A minibinder against ribosomal silencing factor RsfS

The starting design is an 88-residue minibinder that lays its first two helices against ribosomal silencing factor RsfS from a Chloroflexota bacterium. All structures and binding changes here are computational predictions, not experimental observations.

Target sequence: MNTETELKEDSGLQSANLAYEIADDIQAENIARFNISTDCFYTDFAVIMTSQSSTHSRAICEQIESTLKSKGTKLHHKEGDHKSGWILLDYHDLVIHIFDKEARDFYEIEHVWPNRIQIGPITL

Starting design: SKKEELRKEAKEFLKEVGEAFILIRKVKGEKKNELKAKLQVLFKELISLMLAVESKEWEKNYKKLKKEIKEARKKIKELIKEMKKELQ

Co-folded model of the target and the binder:
């Protein structure tokens, strides 16, 4: 009982932390995790990162998708692609944004959530 | 350039959605859920439009994207007005 409840309550956060670790291992930059549940009513967490190239974006995306799938976390929706400089992965209680640097700097997407709560440090 | 024009319009839409996220927290009462639902629809539209502006096919879709961003910005501005009215 407690184990199932704890797993469900933590699943979005666990997936966010895992995506953060995967992205860091493959050297994505400026990886940030936020609790956005105060602002966003259909998801709880955002992970935002910067890729170094379109090939790097694809590698990050594929590794995150593969690892989360192996843990039983199913992708709900995917938009964009590595060639456009922006990929969105929607896992219901988690959304992941993979940007190239130019698009990351231009949009500053995290500012759309004024009450976001940063989870842990942002990587370099 | 045309792409920079689209990107600026999308960025302004992004800022307006952020303002709405600030306001909706302050809304109390029975209309809050209706306004939240409208905001979430516009947020999904914002993300989709920004992704389209950044896609390789942006130029093929320039006139469509320009019109859609303009229309979406009108909707978010109207929604912000509704939210502010509920705060009075």

Binder helix 1 follows the target from E102 to N115, with binder R7 forming a salt bridge to target E102 and binder L14 resting against target Y107, I109 and V112. Helix 2 runs from the target loop bearing F41 and Y42 to the strand residues E79 and W86. Each trial mutates the current lead, the best binder so far.

In trial 1, once L to K at position 14 is introduced, the predicted interaction weakens. The leucine's contacts with target Y107, I109 and V112 give way to a different pose, in which the lysine lies against target E79 and W86. A charged side chain probably suits the original hydrophobic patch poorly.

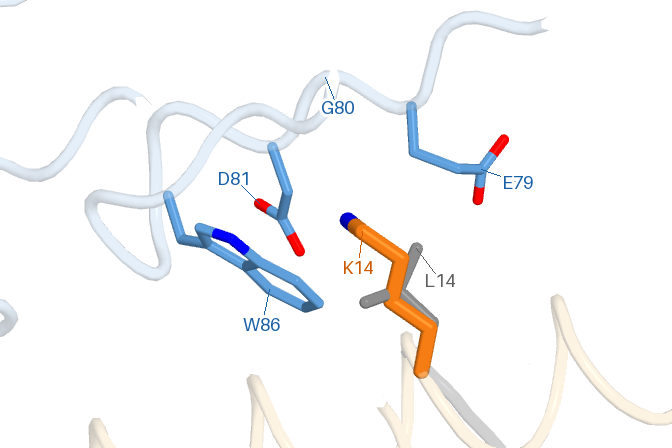
L to K at position 14, with the old binder laid onto the new pose, the old side chain gray, the new one orange and target E79, G80, D81 and W86 blue. The close-ups each come from a single predicted structure, whose polar contacts are dashed; the text counts only contacts that most of the models share.

For trial 2, modeling suggests that L to A at position 51 costs the binder a great deal of affinity. This helix 2 leucine leans on target E79 and W86, and with alanine the binder cannot be placed reliably. A methyl group is likely too small to cover the tryptophan ring.

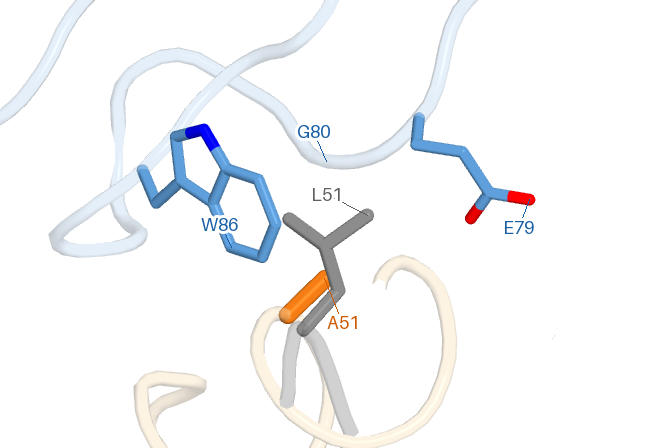
L to A at position 51, with target E79, G80 and W86.

When introduced in trial 3, M to Y at position 50 greatly impairs predicted binding. The methionine, on helix 2, touches target W86 and Y107, whereas the tyrosine variant has no trustworthy pose. There may be too little room for a rigid ring beside those aromatics.

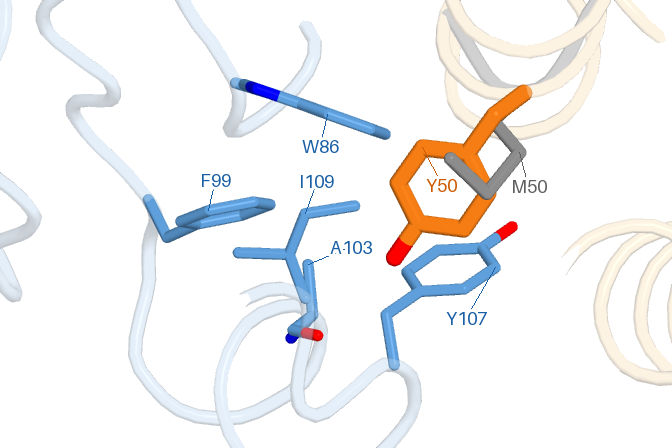
M to Y at position 50, with the variant laid onto the earlier design's pose near target W86, Y107 and I109.

In trial 4, Q to N at position 40 improves predicted binding. The glutamine on helix 2 meets target F41 and Y42, while the asparagine keeps only Y42. Farther along the helix, binder L51 gains a contact with target L88. The shorter amide may let the helix settle more favorably, and N40 is carried forward in the current lead.

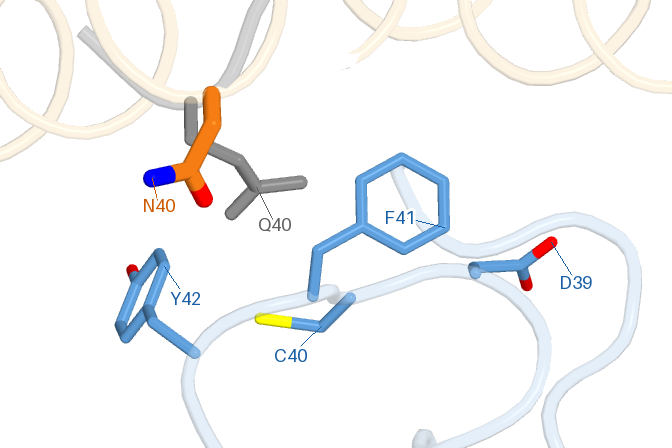
Q to N at position 40, with target D39, C40, F41 and Y42.

Once trial 5 introduces R to E at position 7, the modeled interaction weakens sharply. The arginine pairs with target E102 and lies against F106, but the glutamate variant's placement is uncertain. Reversing the charge presumably turns attraction to E102 into repulsion.

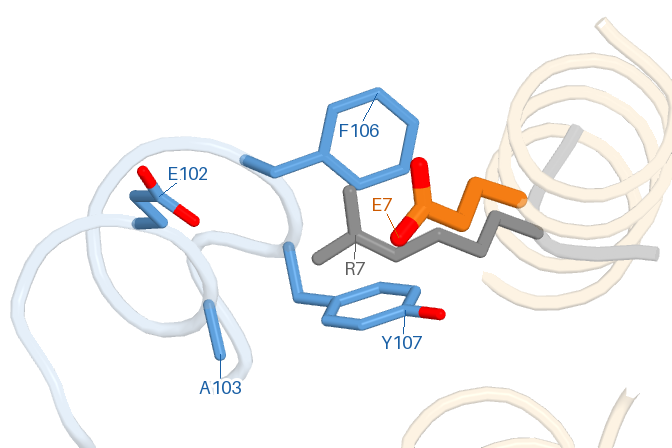
R to E at position 7, with target E102, A103, F106 and Y107.

Modeling of trial 6 suggests that, with E to D at position 54, the binder loses much of its affinity. The glutamate, late in helix 2, hydrogen bonds to target Y107 despite sitting near the like charge of target E102. Aspartate avoids that charge and still touches Y107, but loses the hydrogen bond. Being one methylene shorter, it probably cannot reach the tyrosine properly.

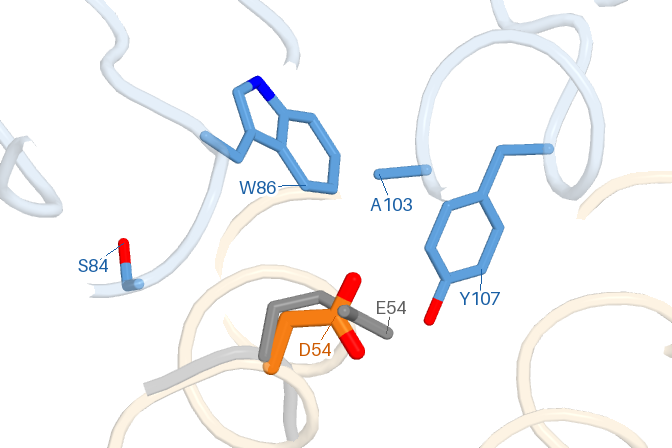
E to D at position 54, with target S84, W86, A103 and Y107.

Placed in the current lead in trial 7, L to E at position 51 severely impairs computed binding. Leucine contacts target E79, W86 and L88, while glutamate touches E79 and G80, bringing negative charges together. Contacts shift elsewhere too, with binder I47 gaining target W86 and H97 and binder L14 losing target Y107. Repulsion and lost hydrophobic contact likely outweigh the gains.

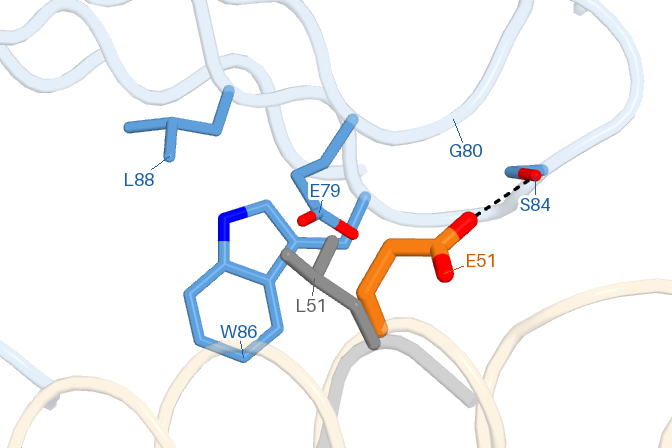
L to E at position 51, with target E79, G80, W86 and L88.

In trial 8, A to I at position 10 greatly weakens predicted binding. The alanine on helix 1 only grazes target Y107, and isoleucine makes fuller contact. Binder M50 gains target I109, but binder K11 and L14 both lose Y107, and binder N40 loses target Y42. The branched side chain may act as a wedge that displaces other parts of the interface.

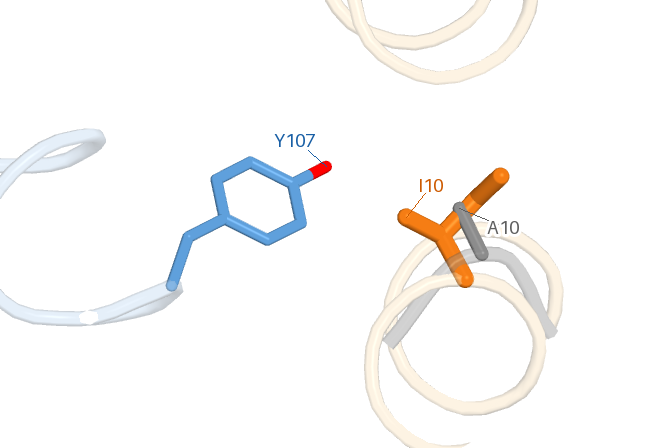
A to I at position 10, with target Y107.

With L to R at position 14 introduced in trial 9, the predicted interaction becomes far weaker. Where leucine nestles against target Y107, I109 and V112, arginine leaves the binder without a dependable pose. Together with the lysine result, this suggests that the patch disfavors a long, positively charged side chain.

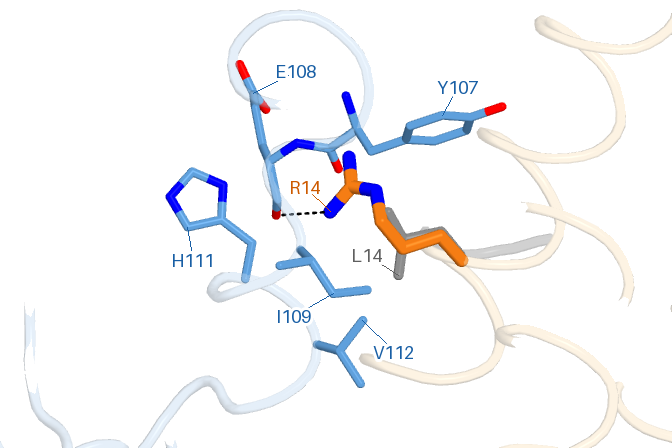
L to R at position 14, with target Y107, I109 and V112.

For trial 10, modeling suggests that F to Y at position 43 gains the binder affinity. Tyrosine keeps this helix 2 position's contacts with target Y42, V112 and W113, reaches C40 and adds a hydrogen bond to W113. Elsewhere, binder M50 gains target I109 and binder E54 gains target W86, while helix 1 loses some contact with target Y107 and V112. The benefit plausibly comes from adding a hydroxyl with a partner while preserving the ring. Y43 joins N40 in the current lead.

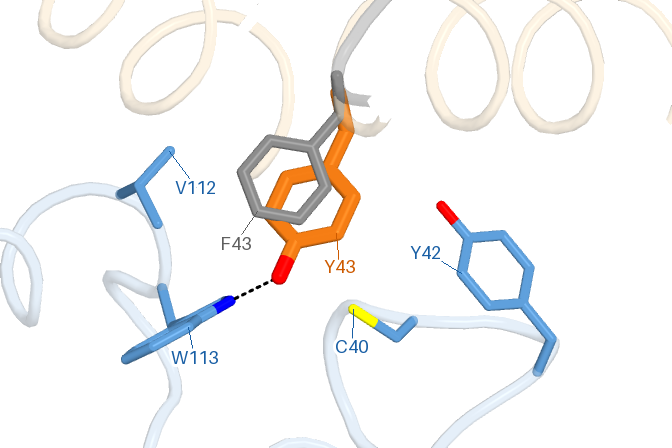
F to Y at position 43, with target C40, Y42, V112 and W113.

When introduced in trial 11, M to A at position 50 improves predicted binding. Alanine still touches target W86 and Y107, though no longer I109. Binder N40 gains a hydrogen bond to the backbone of target F41, and binder Y43 loses target Y42. As with tyrosine at position 50, the result fits a tight space, where a small residue may let the helix seat better. A50 is carried forward with N40 and Y43.

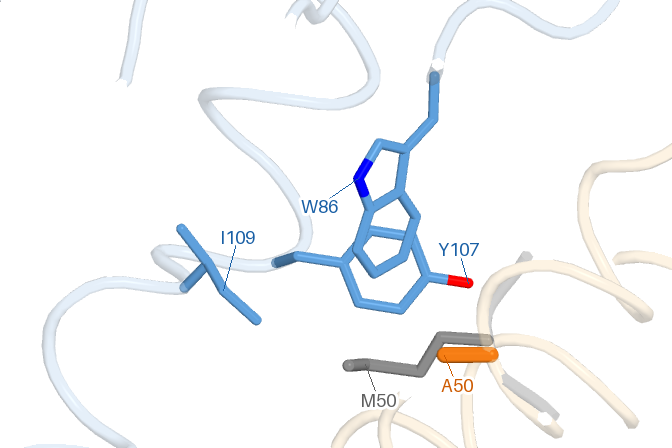
M to A at position 50, with target W86, Y107 and I109.

Once R to V at position 7 is made in trial 12, the computed interaction weakens greatly. Valine retains the contact with target F106 but cannot form the salt bridge to E102. Nonpolar contact alone appears insufficient here.

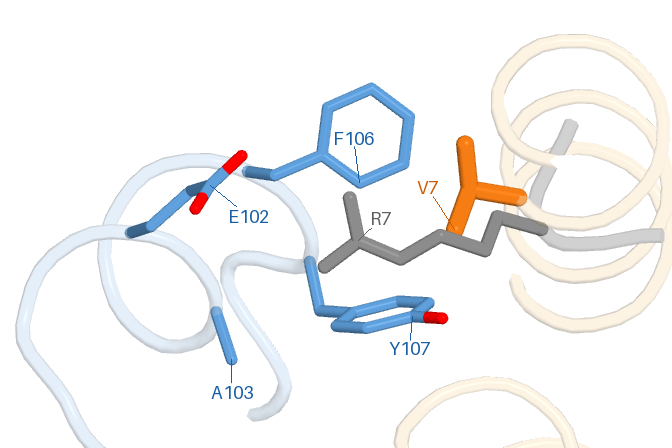
R to V at position 7, with target E102 and F106.

Modeling of trial 13 suggests that R to I at position 7 brings a large loss of affinity. Isoleucine also touches target F106 without pairing with E102, and binder K11 loses a salt bridge that it makes to target E108 in the current lead. Every replacement tried at position 7 removes the positive charge, which points to the E102 pairing as the important feature.

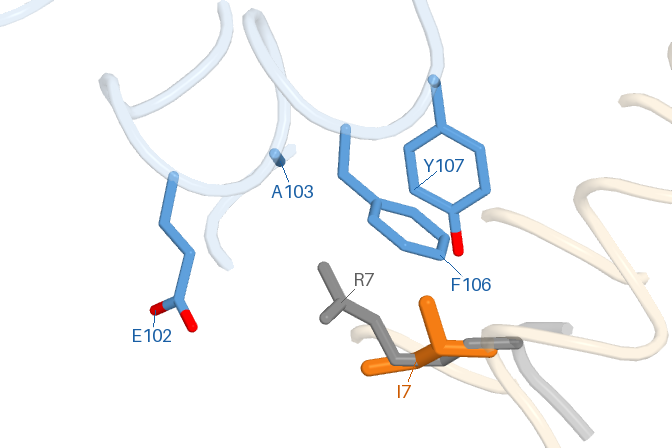
R to I at position 7, with target E102 and F106.

Introduced into the current lead in trial 14, L to R at position 51 impairs predicted binding. Arginine keeps contact with target E79 and W86 and forms a salt bridge to E79, but gives up L88. The loss is milder than with alanine or glutamate, although those are made in earlier leads. A long chain with a complementary charge seems to substitute only partly for leucine's hydrophobic fit.

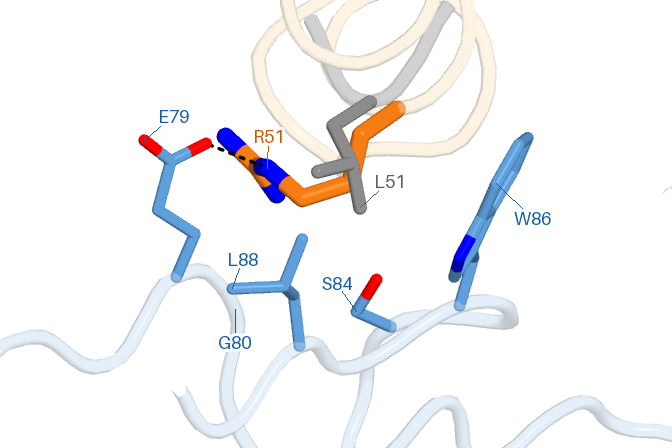
L to R at position 51, with target E79, W86 and L88.

In trial 15, V to D at position 17 weakens predicted binding. The valine on helix 1 sits against target V112, which aspartate hardly reaches. The likely cost is trading a hydrophobic contact for a charge beside a nonpolar surface.

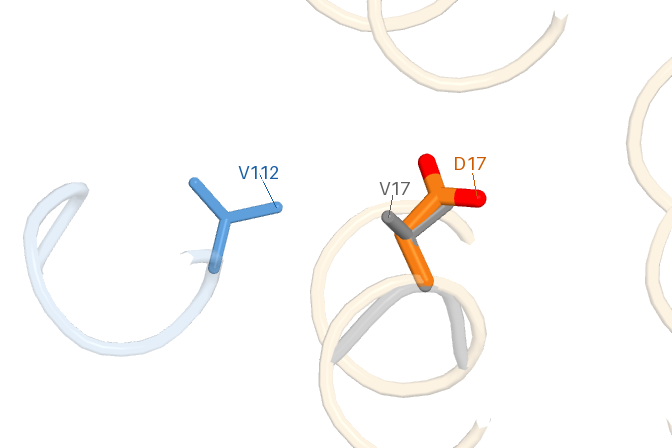
V to D at position 17, with target V112.

Once A to K at position 37 is introduced in trial 16, the predicted interaction stays about the same. The alanine on helix 2 just brushes target F41, and lysine lies more fully against it. The contacts do not explain why this brings no clear benefit, and the mutation is not kept.

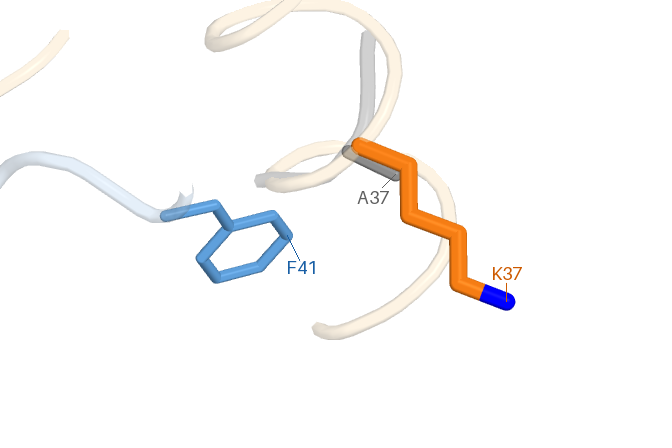
A to K at position 37, with target F41.

The best design overall is the one from trial 11, combining Q to N at position 40, F to Y at position 43 and M to A at position 50. It is predicted to bind far better than the starting design, and its interface is modeled with confidence.

Final design: SKKEELRKEAKEFLKEVGEAFILIRKVKGEKKNELKAKLNVLYKELISLALAVESKEWEKNYKKLKKEIKEARKKIKELIKEMKKELQ

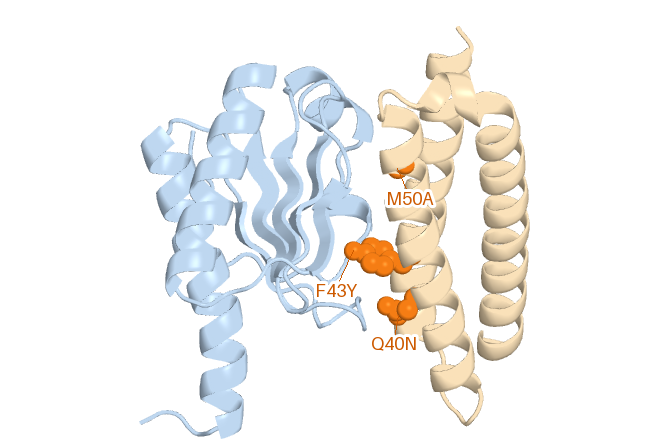
The whole final complex, with the target pale blue, the binder pale orange and the mutated side chains N40, Y43 and A50 as orange spheres.

On binder helix 1, the predictions favor arginine at position 7 to pair with target E102, and hydrophobic side chains at 14 and 17 for the patch around target I109 and V112. On helix 2, they favor a short amide at 40 for the backbone of target F41, tyrosine at 43 to hydrogen bond with target W113, leucine at 51 against target W86 and L88, and glutamate at 54 to reach target Y107. Positions 10 and 50, which face the target's aromatic rings, do best as alanine among the residues tried. The predictions argue against adding bulk at those two sites, placing charge at 14, 17 or 51, shortening 51 or 54, and removing the positive charge at 7.